The target is a DUF952 domain-containing protein from Halobacteria.

Target sequence: MAYIAHILAPADWETFEQTEEYRPASLDEQGFVHCSKLGQIVVVADVAHAHRDEWVLLLLDESRLEAPVRYETNEDGGSSFPHVYGPLTLDAVVDSFDFERDQTGFRLPEGLLNYESVR

Starting antibody Fv, VH as HC and VL as LC, each numbered sequentially from its first residue: VH: EVQLVESGGGLVKPGGSLRLSCAASGFTFDDYRMSWVRQTPEKRLEWVATIRGKTGTTYFPDSVQGRFTISRDNAKNSLYLQMNSLRAEDTAVYYCAREQRTRFLAGMDSWGQGTTVTVSS VL: DIVMTQTPLSLSVTPGQPASISCKSSQSLLVGRTLNRLNWYLQKPGQSPQLLIYLASNRFSGVPDRFSGSGSGTDFTLKISRVEAEDVGVYYCLQGYKNPLTFGGGTKVEIK

Predicted structure:
């Protein structure tokens, strides 16, 4: 069982919960949803999510996603990132957390530890 | 073990002010929203205030908006409620509570023992 | 604001017998198709409230399995299959659907 993560705005999460499907702009523009491995969450947040302080972190069960997941490397070569080639569906969301930045940056929520011991 | 200990309750005259404190331990304090909930003499429970863990964004019902301020000091694991312009209807036991906002839980999962505020001439 | 109405206001139960408490909301607490944002709390005499049930039907950690929650949308029920002396107190429902968070008026459970 593999967990991957996604960071989204609270309003987008609210919509996702009601409609049960999530189609971010990246899906139309690039063909996939940007996700991260659990160890990549903070780095991704600091690079791509620092323009806001209040986010939602989703924990996803990769095996529950209907769309294909591909682990792809960015142009600089380094670690691969999970890309989901299709919308996220609510049944793949295992948990959600407030994910917030303070003056020291982002940190993983304590509740995520409940899932790390399962892998 | 999660522990929340309130203090600062007492007798105060209408129009007065009072500051409540809550000492937290046993969990990563700044990962959680924190709330104040009060219980009236009629035993009704009323949500009073919430503050986000790291950003400090606050939420209040209309009944206390503009009169109460909630704050936290994450370095001291402490939550505060500043109550101004107190009225007789603010008489209650005030509970500090840990609030979750996850897929599993939206609401208070741990409560302190409460501190009593009495607003009376 | 969402109004939460509990019935009955009080309940006297012979030990070992079942008890049932109703909570009705003025609007649906359902998120999507399946998640109901309703919690149940117990306040024992001289104590603060403690969480029993979340998402309408899930028992919180350490809660005995004689407690069960059911319902969806606007109508919710808490059941105690066999009431014990330690179950005495006031039971409250809470909607976590939207601010302001609002509680039911409480149901007092006593042993007769």
């Amino acid at each position: 069982m593999a967990y991957i993560a996604h960071i989204l705005a609270p309003a987008d999460w609210e919509t996702f919960e009601q409609t049960e499907e999530y189609r971010p702009a990246s899906l139309d523009e690039q063909g996939f949803v940007h996700c991260s491995k659990l160890g990549q969450i903070v780095v991704v947040a600091d690079v791509a999510h620092a323009h806001r302080d209040e986010w939602v972190l989703l924990l996803l069960d990769e095996s529950r996603l209907e769309a294909p997941v591909r682990y792809e490397t960015n142009e600089d070569g380094g670690s691969s990132f999970p890309h989901v080639y299709g919308p996220l569906t609510l049944d793949a969301v295992v948990d959600s957390f407030d994910f917030e930045r303070d003056q020291t940056g982002f940190r993983l929520p304590e509740g995520l530890l409940n899932y790390e011991s399962v892998r | 073990e999660v522990q929340l200990v309130e203090s600062g309750g007492g007798l105060v005259k209408p129009g007065g002010s009072l500051r409540l404190s809550c000492a937290a331990s046993g969990f990563t304090f700044d990962d959680y929203r924190m709330s104040w909930v009060r219980q009236t003499p009629e035993k009704r429970l009323e949500w009073v205030a919430t503050i986000r863990g790291k950003t400090g964004t606050t939420y209040f019902p209309d009944s206390v908006q503009g009169r109460f301020t909630i704050s936290r000091d994450n370095a001291k694991n402490s939550l505060y409620l500043q109550m101004n312009s107190l009225r007789a209807e603010d008489t209650a036991v005030y509970y500090c509570a840990r609030e979750q906002r996850t897929r599993f839980l939206a609401g208070m999962d741990s409560w302190g023992q409460g501190t009593t505020v009495t607003v009376s001439s | 604001d969402i109004v939460m109405t509990q019935t009955p206001l009080s309940l006297s139960v012979t030990p070992g017998q079942p008890a049932s408490i109703s909570c009705k909301s003025s609007q649906s607490l359902l998120v999507g198709r399946t998640l109901n944002r309703l919690n149940w709390y117990l306040q024992k005499p001289g104590q603060s409230p403690q969480l029993l049930i979340y998402l309408a039907s899930n028992r919180f950690s350490g809660v005995p399995d004689r407690f069960s929650g059911s319902g969806s949308g606007t109508d919710f029920t808490l059941k105690i299959s066999r009431v014990e002396a330690e179950d005495v107190g006031v039971y409250y429902c809470l909607q976590g659907y939207k601010n302001p968070l609002t509680f039911g008026g409480g149901t007092k459970v006593e042993i007769k």

Everything reported here, structures and outcomes alike, is computed by a model; none of it has been measured in an experiment.

## Round 1: HC F104L

HC F104 sits in CDR-H3, where its aromatic ring rests against the target's D95, on a strand. The edit swaps that ring for the smaller, still hydrophobic side chain of leucine.

The edited design ranks better in the prediction, and HC L104 enters the reference. The new side chain still lies against target D95, so the listed contacts do not explain the gain. One possibility is that a less bulky hydrophobic group is easier to accommodate here.

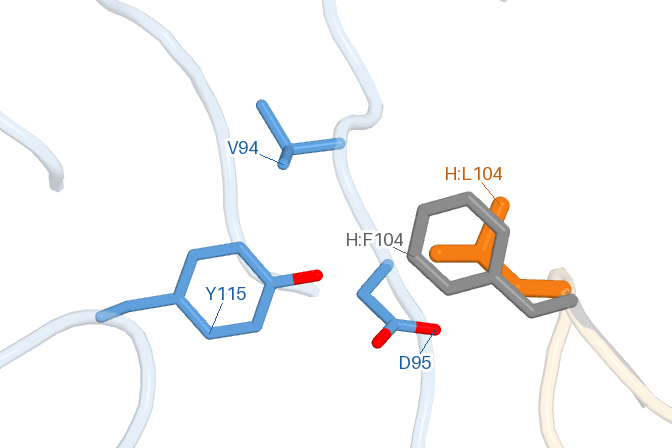
HC F104L beside target residues V94, D95 and Y115, with the old side chain in gray, the new one in orange and the target in blue. The close-ups each come from a single predicted structure, whose polar contacts are dashed; the text goes by what most predictions agree on, which may be fewer bonds.

## Round 2: HC T28N

HC T28, in CDR-H1, makes three kinds of contact with the target's helical E110: a hydrogen bond from its backbone, another from its side chain, and close packing. The edit replaces it with asparagine, which is also polar and uncharged.

This version ranks worse in the prediction, so the reference keeps HC T28. HC N28 has only a marginal contact with target E110, and elsewhere the backbone of HC R103 loses its hydrogen bond to target S96. Since asparagine can hydrogen-bond too, polarity alone is probably not enough here; the size and shape of threonine seem to matter.

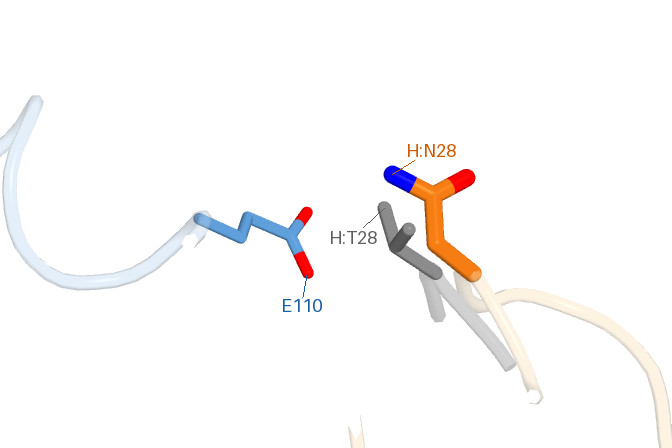
HC T28N next to target E110.

## Round 3: HC D31Q and HC K54R

Two edits arrive together. HC D31, in CDR-H1, packs on the target's P109 and E110 and its side chain hydrogen-bonds to the backbone of E110, but its negative charge lies close to that of E110. HC K54, in CDR-H2, packs on target E100 and D102, with a backbone hydrogen bond to E100, and sits near the like-charged R107.

The pair comes out ahead in the prediction, and both edits join the reference. HC Q31 keeps the packing and hydrogen-bonds to the backbone of target L108 as well as E110. HC R54 gains a salt bridge with target D102 and side-chain hydrogen bonds to T104 and to the backbone of E100 and G105, although it stays close to R107. HC Y32 loses its hydrogen bond to target E110. Removing a negative charge beside one acid and pairing a positive charge with another both plausibly help, but the two contributions cannot be separated.

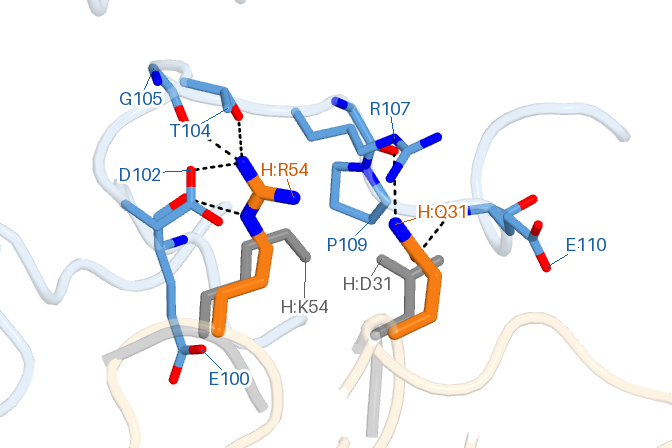
HC K54R and HC D31Q among target residues E100, D102, T104, G105, R107, L108, P109 and E110.

## Round 4: HC T102A and LC R33I

HC T102, in CDR-H3, makes only slight contact with the target's D95, S96 and F97. LC R33, in CDR-L1, does more: it packs on target E20, forms a salt bridge with it, and hydrogen-bonds to it through its backbone. The edits turn these residues into alanine and isoleucine.

The double edit ranks far worse in the prediction, and neither change is kept. LC I33 retains the packing and the backbone hydrogen bond to target E20 but has no charge with which to pair. HC A102 has a slight contact with target D95 only, and HC L104 no longer packs on D95. The lost salt bridge is a reasonable suspect, though the result belongs to the pair.

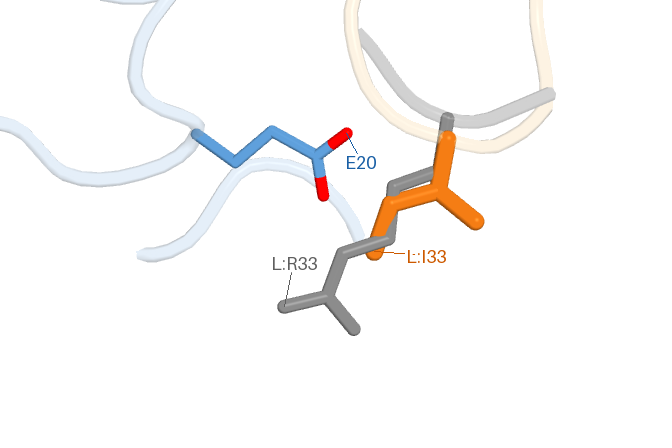
LC R33I at target E20.

## Round 5: HC R33G

HC R33, in CDR-H1, forms a salt bridge with the target's D98, on a strand. Glycine removes the whole side chain.

The edited design is a far poorer predicted binder, and HC R33 stays in the reference. The model does not settle on a reliable placement for the variant, so its new contacts cannot be described. The likely reason is simple: glycine offers nothing to answer the negative charge of target D98.

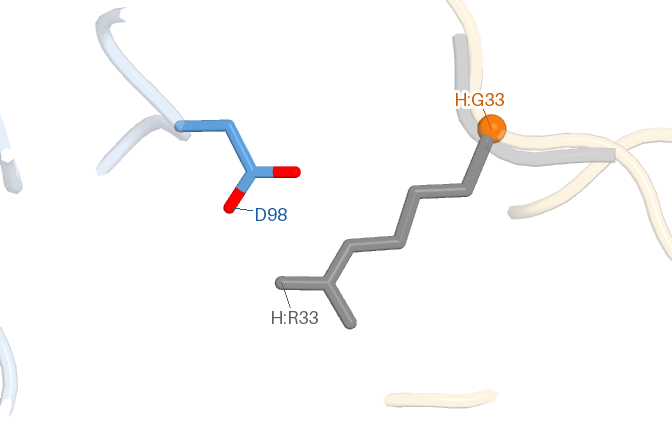
HC R33G, laid onto the earlier design's pose, with target D98.

## Round 6: HC T55V

HC T55, in CDR-H2, packs on the target's D53, E54 and E100 and hydrogen-bonds to E54. Valine is close to threonine in size but has no hydroxyl group.

Predicted affinity is far lower, and the reference keeps HC T55. HC V55 packs on the same three target residues, and its backbone even hydrogen-bonds to E100; what disappears is the side-chain hydrogen bond to E54. With the packing preserved, the likely cost is a nonpolar side chain set among acidic groups.

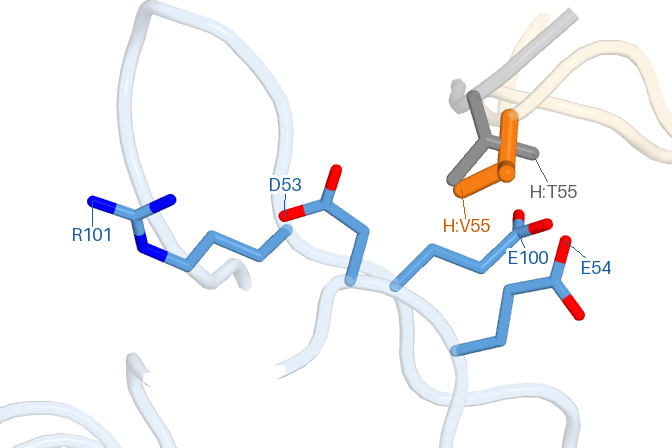
HC T55V with target residues D53, E54, E100 and R101.

## Round 7: HC G53V

HC G53, in CDR-H2, has just a slight contact with the target's E100. The edit gives this position a branched, nonpolar side chain.

The variant falls far behind in the prediction, leaving the reference unchanged. HC V53 does pack on target E100, but nearby HC R54 loses its hydrogen bond to target T104. Added contact evidently does not pay here, perhaps because the extra bulk disturbs the neighboring arginine.

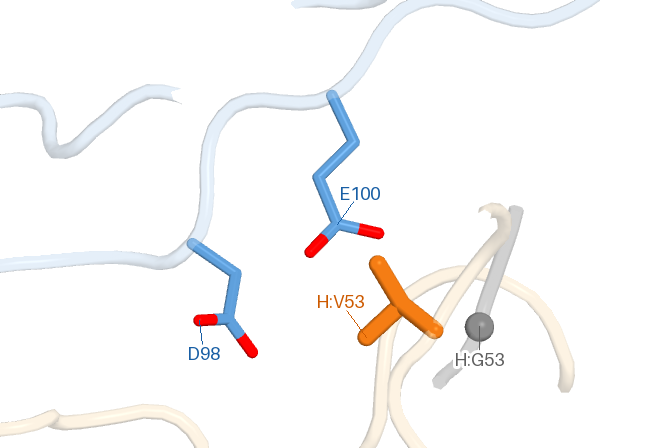
HC G53V near target D98 and E100.

## Round 8: HC R101Y

HC R101, in CDR-H3, lies near the target's S96 and D98 without engaging either closely. Tyrosine trades its charge for an aromatic ring with a hydroxyl group.

The two designs rank about level in the prediction, so the reference keeps HC R101. The contacts do change: HC Y101 packs on target F97 and G111 and hydrogen-bonds to N114. Why these additions bring no predicted gain is not clear from the contacts.

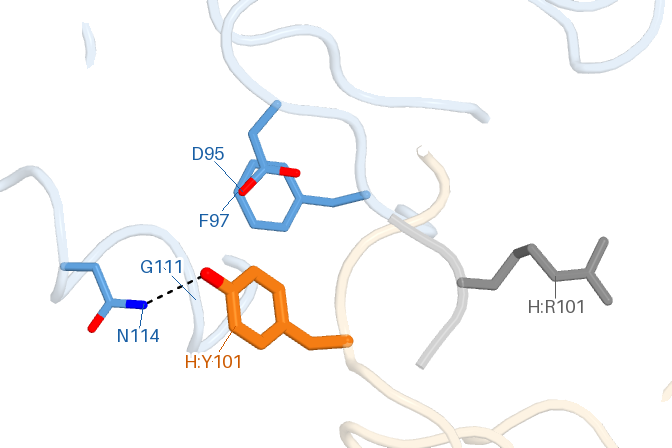
HC R101Y, with the old binder laid onto the new pose, and target residues D95, F97, G111 and N114.

## Round 9: HC R101H

The same arginine, still with only slight contacts to target S96 and D98, is now replaced by histidine, a smaller aromatic residue than tyrosine.

This edit ranks better in the prediction, and HC H101 is carried forward. It packs on the target's F97, P109 and E110. Because HC Y101 also reaches F97 without a predicted gain, an aromatic ring is not the whole answer; the smaller ring's fit against P109 and E110 may make the difference.

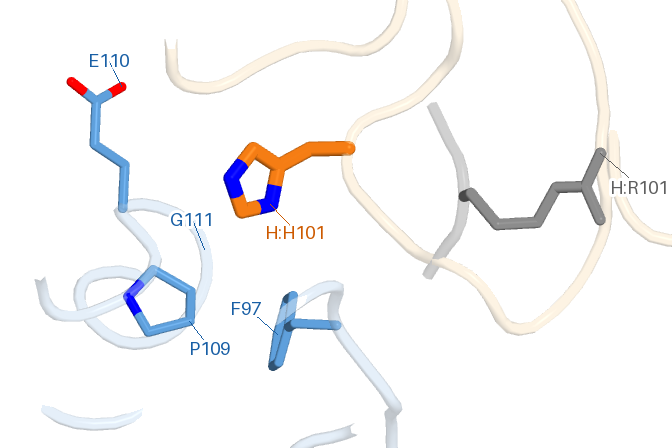
HC R101H, with the old binder laid onto the new pose, and target residues F97, P109, E110 and G111.

## Round 10: HC R33K and HC H101R

HC R33 still holds its salt bridge with the target's D98, while HC H101 packs on F97, P109 and E110. The edits put lysine at the first position and return arginine to the second.

Together they rank far worse in the prediction, and the reference stands. HC K33 keeps the salt bridge with target D98. HC R101 forms one with D95 and still packs on F97, but loses P109 and E110. HC Y32, T102 and R103 each gain a contact, whereas HC R54 loses its hydrogen bond to the backbone of target E100. More charge pairing does not rescue this design, and the loss cannot be assigned to either edit.

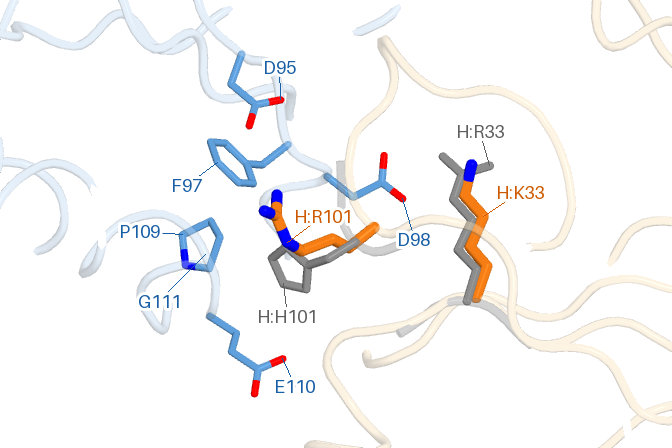
HC H101R and HC R33K with target residues D95, F97, D98, P109, E110 and G111.

## Round 11: HC T55L and HC L104G

In the current reference, HC T55 packs on the target's D53, E54 and E100 and hydrogen-bonds to both E54 and E100. HC L104 packs on D95. One edit makes position 55 larger and nonpolar; the other strips position 104 of its side chain.

The pair is a far poorer predicted binder, and both edits are dropped. No dependable placement emerges, so there are no new contacts to compare. Leucine cannot replace threonine's side-chain hydrogen bonds, and glycine cannot replace leucine's packing; either loss could contribute.

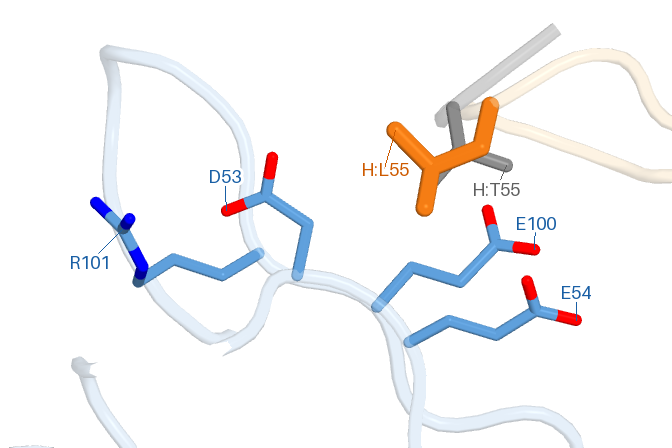
HC T55L with target residues D53, E54, E100 and R101.

## Round 12: HC R33M

Once more the residue in question is HC R33, salt-bridged to the target's D98. Methionine keeps a long side chain but gives up the charge.

Predicted affinity is far lower, and HC R33 remains. The model again finds no trustworthy placement. Length without charge seems not to be enough opposite target D98.

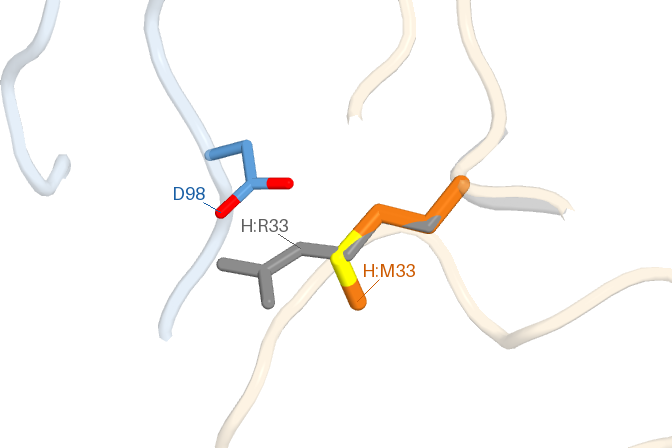
HC R33M, laid onto the earlier design's pose, with target D98.

## Round 13: LC G32L

LC G32, in CDR-L1, makes only slight contact with the target's E20 and L90. Leucine adds a sizeable hydrophobic side chain.

The edited design ranks far worse in the prediction and is set aside. LC L32 packs on target W13 and L90, LC R33 gains a salt bridge with E20, and HC T102 packs on F97. Against that, LC V31 loses its packing on E17, HC H101 its packing on F97, and HC R54 its hydrogen bond to the backbone of E100. The new bulk may shift the binder enough to weaken contacts elsewhere.

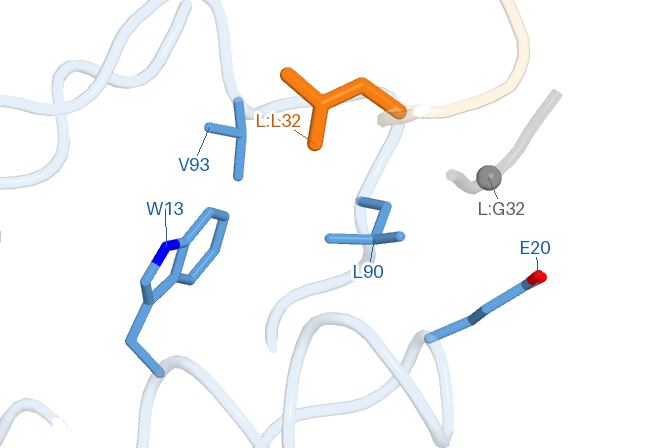
LC G32L with target residues W13, E20, L90 and V93.

## Round 14: HC T28R and HC R54Q

HC T28 hydrogen-bonds to the target's E110. HC R54 is far busier: a salt bridge with D102, side-chain hydrogen bonds to T104 and to the backbone of E100 and G105, packing on E100, D102 and R107, and a backbone hydrogen bond to E100. The edits bring in arginine and glutamine.

The combination falls far behind in the prediction, so the reference is unchanged. HC R28 packs on target E110 but lies close to the like-charged R107. HC Q54 keeps only its packing on E100 and its backbone hydrogen bond there. HC T55 loses its hydrogen bond to E100, while HC Y32 gains one to E110. Losing the positive charge opposite target D102 probably hurts, but HC T28R may share the blame.

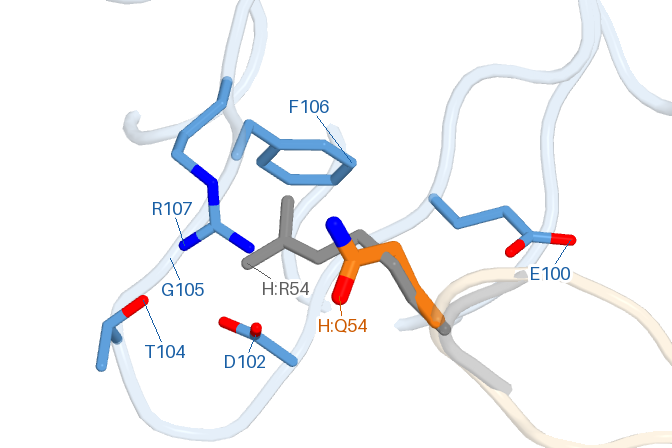
HC R54Q with target residues E100, D102, T104, G105, F106 and R107.

## Round 15: HC R33Q

HC R33 and its salt bridge with the target's D98 are tested with glutamine, which is polar but uncharged.

The result is a far poorer predicted binder, and the reference keeps its arginine. No reliable placement is found for the variant. Hydrogen-bonding ability without a positive charge appears insufficient here.

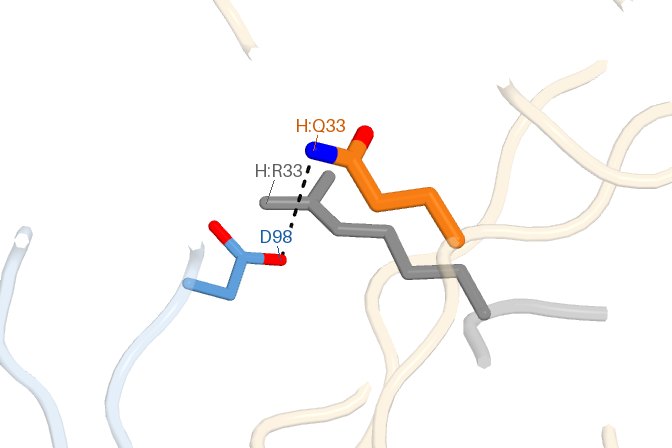
HC R33Q with target D98.

## Where the design stands

The best design is the reference from round 9, carrying HC D31Q, K54R, R101H and F104L, with LC unchanged. It ranks far better than the starting design in the prediction.

Final design, VH and VL: VH: EVQLVESGGGLVKPGGSLRLSCAASGFTFDQYRMSWVRQTPEKRLEWVATIRGRTGTTYFPDSVQGRFTISRDNAKNSLYLQMNSLRAEDTAVYYCAREQHTRLLAGMDSWGQGTTVTVSS VL: DIVMTQTPLSLSVTPGQPASISCKSSQSLLVGRTLNRLNWYLQKPGQSPQLLIYLASNRFSGVPDRFSGSGSGTDFTLKISRVEAEDVGVYYCLQGYKNPLTFGGGTKVEIK

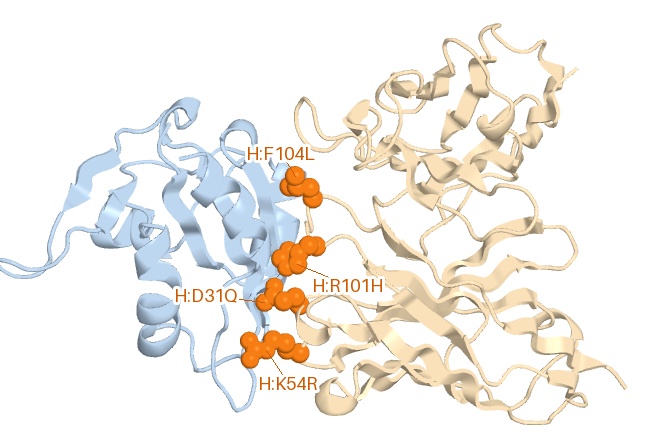
The whole final complex, with the target in pale blue, the binder in pale orange and the side chains that differ from the start as orange spheres.

## What this target wants from a binder

The predictions favor a heavy chain that brings positive charge to the target's acidic patch. HC R33 opposite target D98 is the clearest case: glycine, methionine and glutamine all rank far worse, and lysine does too, though only alongside HC H101R. HC R52, never varied, is modelled in salt bridges with target E54, D98 and E100. Arginine at HC 54 suits D102 and its surroundings, but both edits there came with a partner.

Small polar side chains are favored at HC 55, beside target E54 and E100, and at HC 28, beside E110. Threonine is the best residue tried at each. At HC 31, uncharged glutamine is part of a favorable pair near E110.

In CDR-H3, the predictions favor histidine at HC 101, against target F97, P109 and E110, and leucine over phenylalanine at HC 104, against D95. The light chain contributes around target E17 and E20, where keeping LC R33 and R37 is the cautious choice.

What to avoid, on these predictions, is bulk at HC G53 or LC G32, a nonpolar residue at HC 55, and the loss of positive charge at HC 33. New contacts alone are a poor guide: several edits gain them and still rank far worse.